How does a protein grip a surface covered in charged and polar side chains that water already solvates well? That was the problem posed by this site on a DUF488 domain-containing protein from Candidatus Bipolaricaulota, where a glutamate-rich helical stretch and nearby loops offered only a few aromatic footholds. All structures and binding effects described here were computed, and none was measured.

The target sequence: MALRQTYLSMKSKLPPGAETVLVMRGRGNDDLAPAEELFHEFSELKGEFVPGCGYPSAIHYAWEKSDYERRFRSQIRANPRALARLKELADRATTRDIFLICYEGEDKPCHRHLLLEIAQEEFGAIVDPRPFRPAGDPNSP

The starting nanobody, numbered sequentially rather than by an antibody scheme: EVQLVESGGGLVQAGESLRLSCAASGSDEDADYMGWYRQPPGKQREGVAAILLSGTTFYAESVKGRFAISKANAKNTVYLQMNSLRPEDTAVYYCKVILYNEQYWGQGTQVTVSS

The predicted pose of the binder on its target:
């Protein structure tokens, strides 16, 4: 049993009894979502993306140009409520799989992956960062 | 099929006010981001104002104190109240909505401010 991750369109394919936690902003776990200034800047940068600029997607572009990874890690570590929530999830993940869920598929950067890393680094959480594969599906959509 | 319908543009004199609206249809979920951009004649498109799901607002420096963004969540509708209009506010105004991390753009509405 581990703290795990997937994305929203995969949620319906999770096994029965899997616990899910939505970590995108405005969906009940805002302390684990990017701060509003970071989200706004990221959203503006996605609108500035031009194909062929050296980035594979608007999300890759905005992630890099906003310095998202550093800013998000700093946000979480500076917020006692975020750390307390993440520790609670890490502790419960010893007895059940808990899936952190955001919008982005496995080919794009997303803060859900950073949350797994922080939980491991801060609390020794058991994490499984691998893409979820439904039973009997040799290729994930 | 998310669709955006913009309205409220037109011709006004400097110092007057105008209110733009943009209604997003085709989704039952509230938008994570609603905002306004503008493209002045011969210039690049620029951000004007944004409102997040929480109600937090952001403004370009050039419009602070004159423009106010708001939304009606029940209709996924965003408004831009533009007061004390200036000729440099002349542009095509576009709404942008982010829903499920996908961005959607309106068709644009012309705002022309005569001196």
């Amino acid at each position: 049993m581990a703290l795990r991750q997937t994305y929203l369109s995969m949620k319906s394919k999770l096994p029965p009894g899997a616990e899910t936690v939505l970590v995108m902003r405005g969906r009940g776990n805002d302390d684990l979502a990017p701060a509003e200034e970071l989200f706004h800047e990221f959203s503006e940068l996605k609108g500035e993306f031009v194909p062929g600029c050296g980035y594979p997607s608007a999300i890759h572009y905005a992630w890099e140009k906003s310095d998202y990874e550093r800013r998000f890690r700093s946000q979480i570590r500076a917020n006692p409520r975020a750390l307390a929530r993440l520790k609670e999830l890490a502790d419960r993940a010893t007895t059940r799989d808990i899936f952190l869920i955001c919008y982005e598929g496995e080919d794009k950067p997303c803060h859900r992956h950073l949350l797994l890393e922080i939980a491991q680094e801060e609390f020794g959480a058991i994490v499984d960062p691998r893409p979820f594969r439904p039973a009997g599906d040799p290729n994930s959509p | 099929e998310v669709q955006l319908v913009e309205s409220g543009g037109g011709l006004v004199q400097a110092g007057e006010s105008l209110r733009l609206s943009c209604a997003a249809s085709g989704s039952d979920e509230d938008a994570d981001y609603m905002g306004w951009y503008r493209q002045p004649p011969g210039k690049q498109r620029e951000g004007v104002a944004a409102i997040l799901l929480s109600g937090t607002t952001f403004y370009a420096e050039s419009v602070k104190g004159r423009f106010a963004i708001s939304k009606a969540n029940a209709k996924n509708t965003v408004y831009l109240q533009m007061n004390s209009l200036r000729p440099e506010d002349t542009a095509v105004y576009y709404c942008k909505v982010i829903l499920y991390n996908e961005q959607y753009w309106g068709q644009g509405t012309q705002v022309t401010v005569s001196s």

The first design, L52M/S54R/T56H, was predicted to be severely damaging. In the binder's CDR2, Leu52 had rested against target Glu36 and Phe39, while Ser54 and Thr56 hydrogen-bonded to Glu36. The variant could not be placed reliably, but bulkier side chains plausibly suited that carboxylate less well than small hydroxyls.

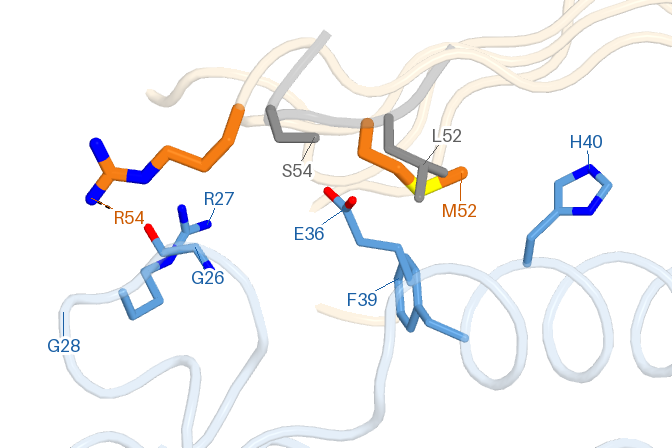
L52M and S54R near target Arg27, Glu36 and Phe39, with old side chains in gray, new ones in orange and target residues in blue. Here and below, any dashes link polar atoms that lie close in one sampled model; the discussion ignores those that don't recur across predictions.

D32Q/F58Q was also expected to reduce affinity sharply. Asp32 in CDR1 had formed a salt bridge with target Arg27 and a hydrogen bond to target Tyr103, and Phe58 in CDR2 had lain against target Glu37 and His40. Glutamine supplied neither charge nor ring, and no dependable binding mode emerged.

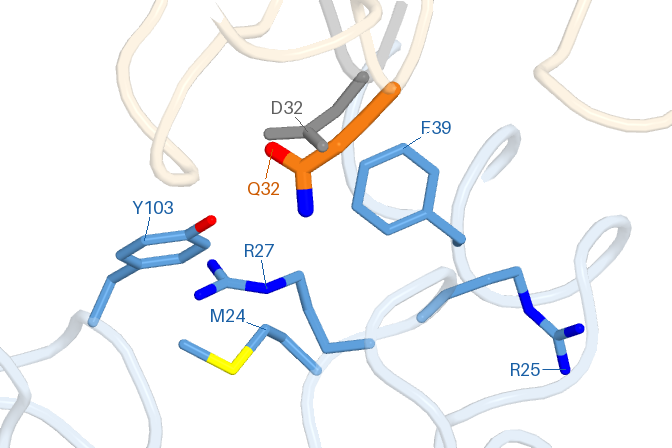
D32Q beside target Arg27, Phe39 and Tyr103.

The calculation strongly disfavored D32W/L52F/Y100E. It removed the charge facing target Arg27, enlarged binder Leu52, and put an acid where Tyr100 of CDR3 had touched target Leu8 and Tyr103. The new contacts were uncertain, and the starting sequence remained the working design.

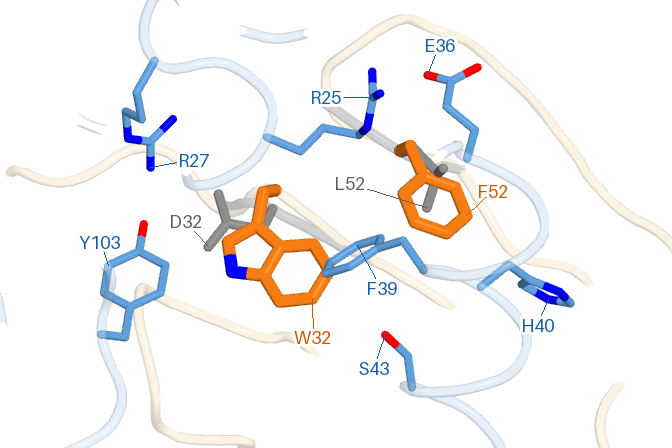
D32W and L52F overlaid on the earlier pose, near target Arg27, Glu36 and Phe39.

With A50Q/F58Y, predicted binding was improved. In CDR2, Ala50 had only grazed the helix, whereas Gln50 hydrogen-bonded to target His40 and leaned on Glu44. Binder Tyr58 kept a ring against His40 and added a hydrogen bond to the target's Glu36 backbone. Binder Tyr33 gained contact with target Phe39 and His40, although CDR3 lost links to target Ser43 and the Lys46 backbone. Either new polar group may have helped, and both replacements entered the working design.

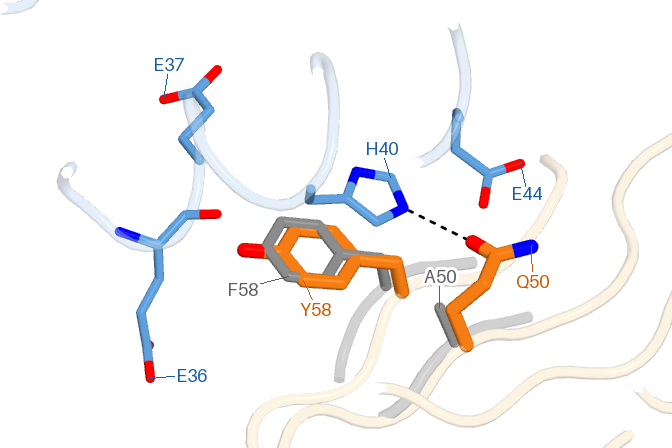
F58Y and A50Q with target Glu36, Glu37, His40 and Glu44.

D30G/Q50A/N101G was expected to enhance affinity further. Position 30 in CDR1 scarcely reached target Arg27 before or after, and Ala50 gave up the bond to target His40. In CDR3, Gly101 surrendered the asparagine's hydrogen bonds to target Lys46 and Glu104. In exchange, binder Lys96 and Ile98 regained target Ser43, and binder Asp32 met target Phe39. Glycine may have let CDR3 settle differently, though the contacts did not clearly explain the gain. All three replacements were carried forward.

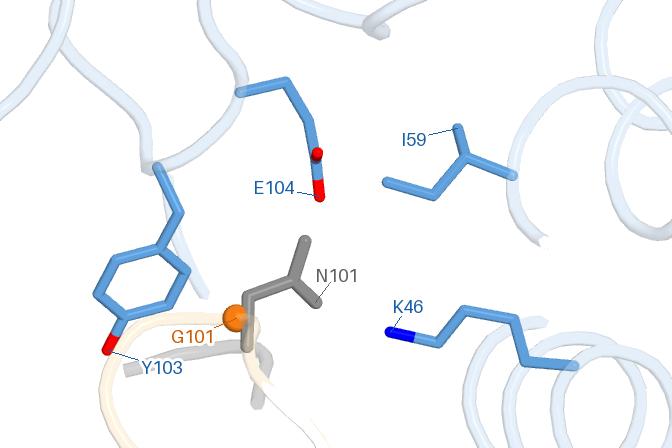
N101G near target Lys46, Tyr103 and Glu104.

Predicted binding was greatly reduced by Y33S/Y58S/G101Y. Tyr33 in CDR1 had covered target Phe39, Ser43 and Glu44, hydrogen-bonding to the last, while binder Tyr58 covered target His40. Serine kept a hydroxyl but lacked the ring's reach and surface. Without a trustworthy complex, those losses could not be separated from the added bulk at binder position 101.

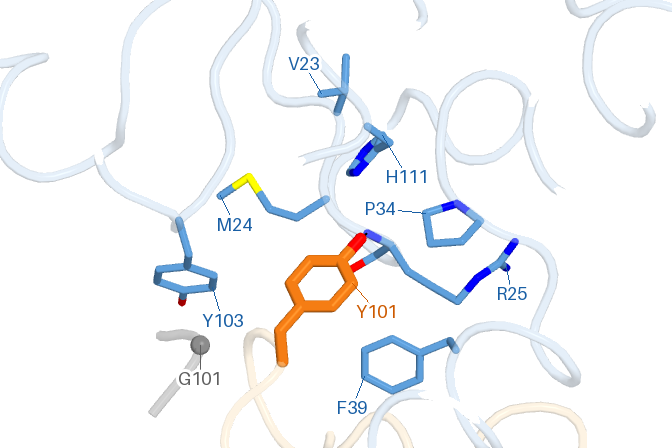
G101Y among target Arg25, Phe39 and Tyr103.

Y33R/G101S was heavily disfavored by the calculation. Arginine might seem a natural partner for target Glu44, but it displaced the binder ring that had spanned the helix, while serine restricted the flexible position 101. Neither new side chain could be located with confidence.

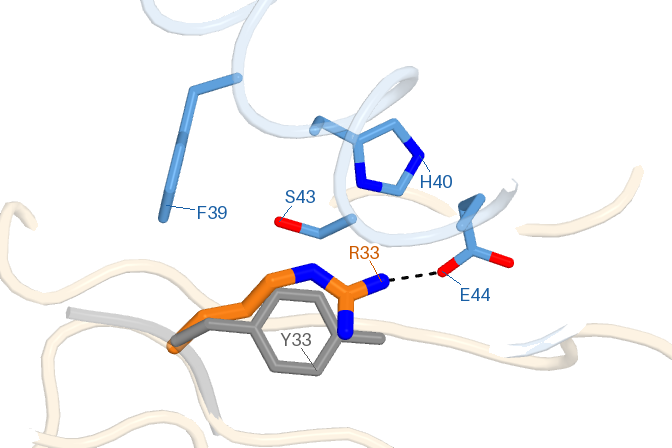
Y33R facing target Phe39, His40, Ser43 and Glu44.

Y33W/E102R/Q103E was predicted to be advantageous. Binder Trp33 spread across target Phe39, His40, Ser43 and Glu44, hydrogen-bonding to His40 instead of Glu44. In CDR3, Glu103 traded glutamine's bond to the target Lys46 backbone for a salt bridge with that lysine, while position 102 had no steady contact either way. Framework Tyr37 gained bonds to the target backbone at Ser43 and Gly47, though binder Asp32 lost its bond to target Tyr103. The broader ring and the charge pair were both plausible contributors, and this became the working design.

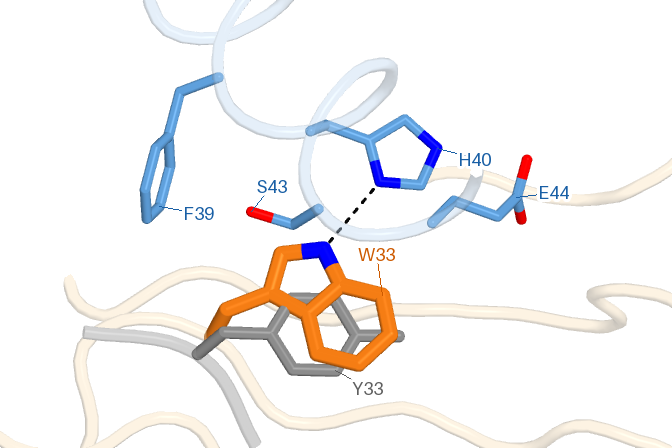
Y33W against target Phe39, His40, Ser43 and Glu44.

W33Y/G101N/E103Q was expected to reduce affinity substantially. Binder Tyr33 lost target His40 and bonded to Glu44 again, Asn101 bonded to target Lys46 and Glu104, and Gln103 exchanged the salt bridge for bonds to the target backbone. Framework Tyr37 also lost its backbone bonds to target Ser43 and Glu44. The new hydrogen bonds apparently did not compensate, perhaps because exposed ones mostly replace bonds to water.

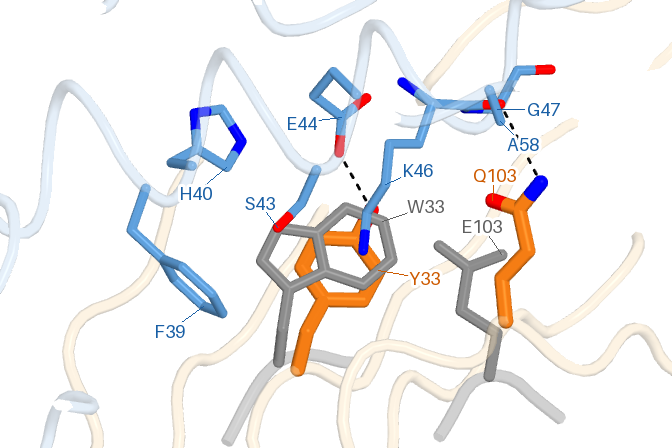
W33Y and E103Q with target His40, Glu44, Lys46 and Gly47.

For W33F/K96D/G101M, predicted binding was much reduced. Phenylalanine could not donate binder Trp33's hydrogen bond to target His40, nor could aspartate replace the bond from Lys96 to the target's Ser43 backbone. An acid near this acidic helix may also have been repelled, but the variant's placement, including its Met101, was uncertain.

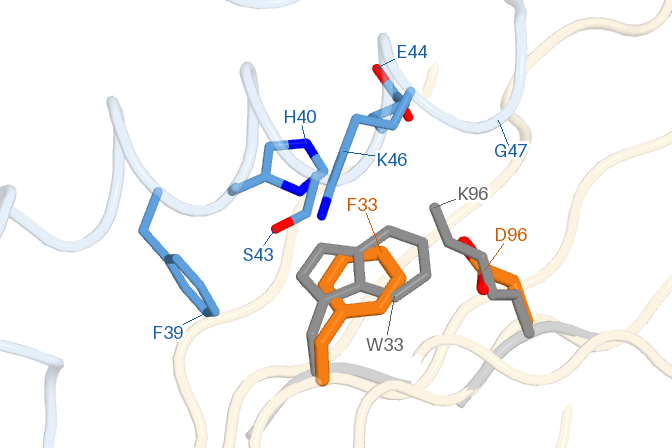
W33F and K96D overlaid on the earlier pose, near target His40, Ser43 and Glu44.

D32Y/S54Y/G101N was predicted to be highly damaging. Large rings replaced the binder's compact partners for target Arg27 and Glu36, and asparagine returned to CDR3. No convincing complex was found, so lost polar pairing and crowding remained only likely explanations.

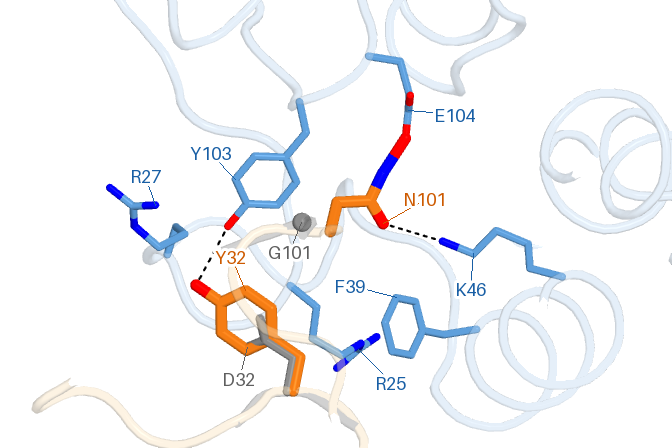
D32Y and G101N near target Arg27, Lys46, Tyr103 and Glu104.

The calculation also strongly disfavored T56V/Y58D/E103V. The valines could keep neither Thr56's hydrogen bond to target Glu36 nor Glu103's salt bridge to target Lys46. Binder Tyr58 had lain on target Glu37 and His40 and bonded to the Glu37 backbone. Aspartate there risked repulsion, though its actual contacts were unresolved.

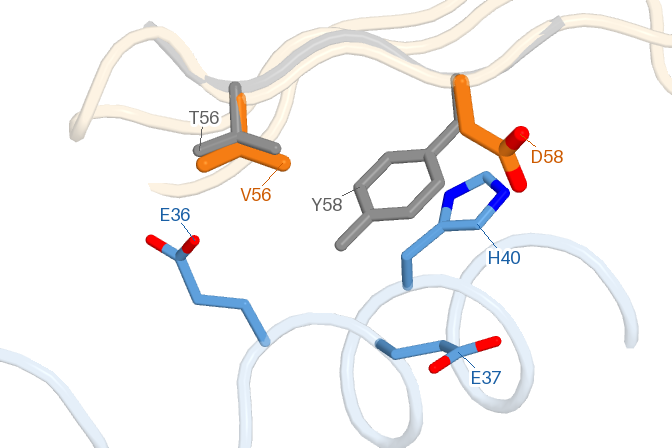
Y58D and T56V overlaid on the earlier pose, beside target Glu36, Glu37 and His40.

A50P/Y58V was expected to reduce affinity markedly. Binder Ala50 had hardly touched target His40, so any harm from proline may have come through distorting the nanobody's strand. Valine was probably too short to cover the helix as Tyr58 had. There was no reliable structure to check either idea.

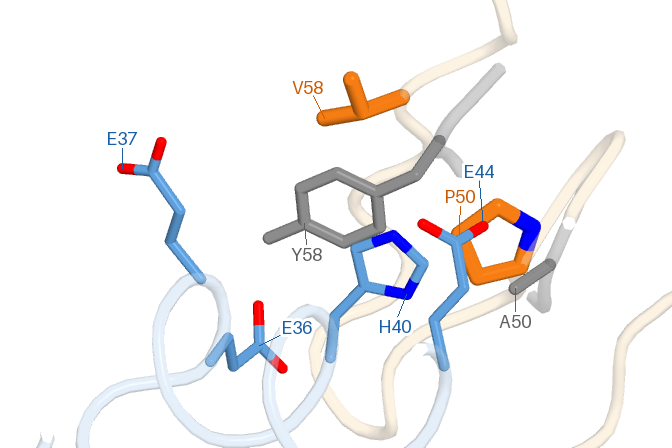
Y58V and A50P overlaid on the earlier pose, near target Glu37, His40 and Glu44.

Predicted binding was steeply reduced with Y58E/K96R/G101M. An acid again replaced the binder ring beside target Glu37. Arginine kept Lys96's charge but changed the group offered to target Ser43, and methionine added bulk where glycine had just brushed target Tyr103. How this variant would sit was unclear.

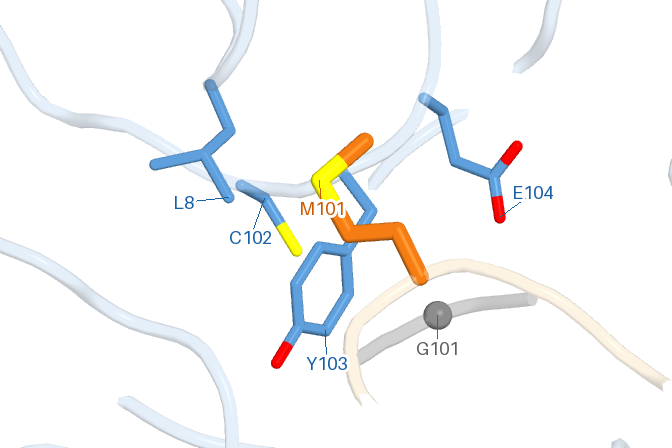
G101M overlaid on the earlier pose, near target Leu8, Tyr103 and Glu104.

S54G/Y58F/Y100F was predicted to be very damaging. Each replacement removed a hydroxyl from the binder. Ser54 had bonded to target Glu36 and Tyr58 to the target's Glu37 backbone, while Tyr100 had rested on target Arg27. The variant had no well-defined pose, but the result suggested that at least one of these hydroxyls mattered.

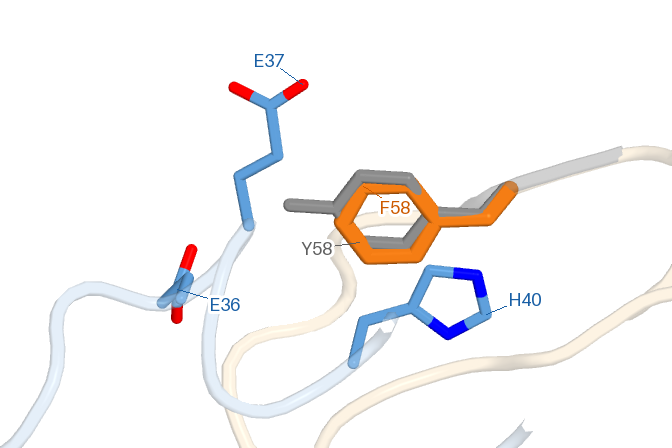
Y58F overlaid on the earlier pose, with target Glu36, Glu37 and His40.

A50H/E103Y was disfavored by a wide margin in the calculation. Tyrosine at binder position 103 could not form the salt bridge with target Lys46, and histidine may have crowded target His40, although the new geometry was too uncertain to tell.

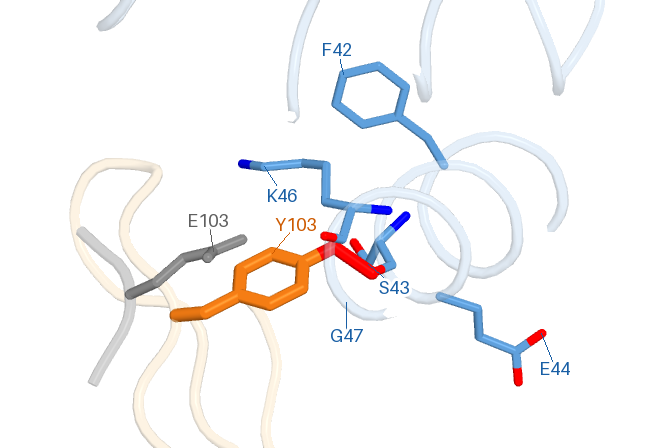
E103Y near target Ser43, Lys46 and Gly47.

W33Y/G101D/R102E was expected to reduce affinity greatly. It shrank the binder's ring over target His40 and made CDR3 more negative at positions with little or no contact. Repulsion from the acidic site was possible, but no credible complex was available to show it.

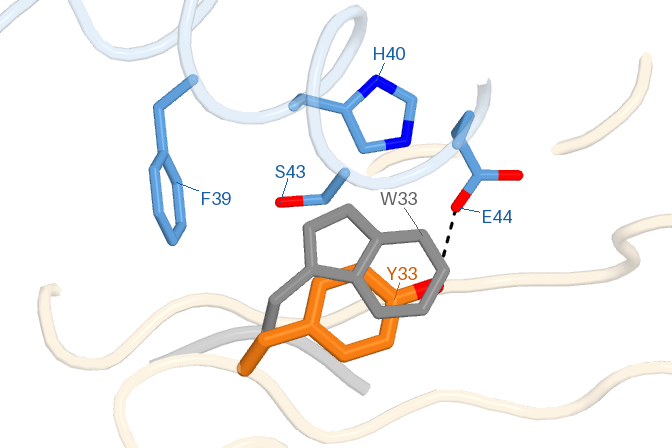
W33Y beside target Phe39, His40, Ser43 and Glu44.

The best design overall was therefore the eighth, which carried D30G/Y33W/F58Y/N101G/E102R/Q103E relative to the start. Its predicted binding was greatly improved, and its interface was modelled with confidence.

Its sequence: EVQLVESGGGLVQAGESLRLSCAASGSDEGADWMGWYRQPPGKQREGVAAILLSGTTYYAESVKGRFAISKANAKNTVYLQMNSLRPEDTAVYYCKVILYGREYWGQGTQVTVSS

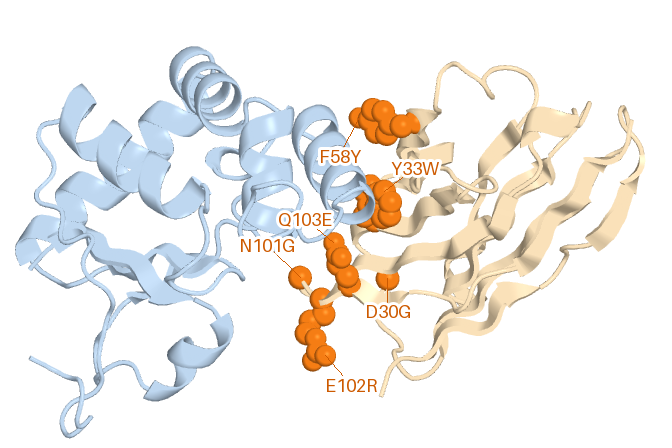
The final complex, with the target in pale blue, the binder in pale orange and side chains that differ from the start as orange spheres.

For this target, the predictions favored a binder that laid hydrogen-bonding aromatic rings along the helix: Trp33 and Tyr58 around target His40, and framework Tyr37 against the target backbone farther along. Around them they favored complementary charges, with binder Asp32 facing target Arg27 and binder Glu103 facing target Lys46. The preferred binder also kept the small hydroxyls of Ser54 and Thr56 for target Glu36, Leu52 against target Phe39, Lys96 and Ile98 at target Ser43, and little bulk at its own positions 50 and 101.

Because replacements always came in groups, these preferences remained inferences. Even so, the predictions consistently went against designs that shrank the rings at binder positions 33 and 58, removed the CDR2 hydroxyls, broke either salt bridge, or put acids at binder positions 58 or 96, next to an already acidic helix.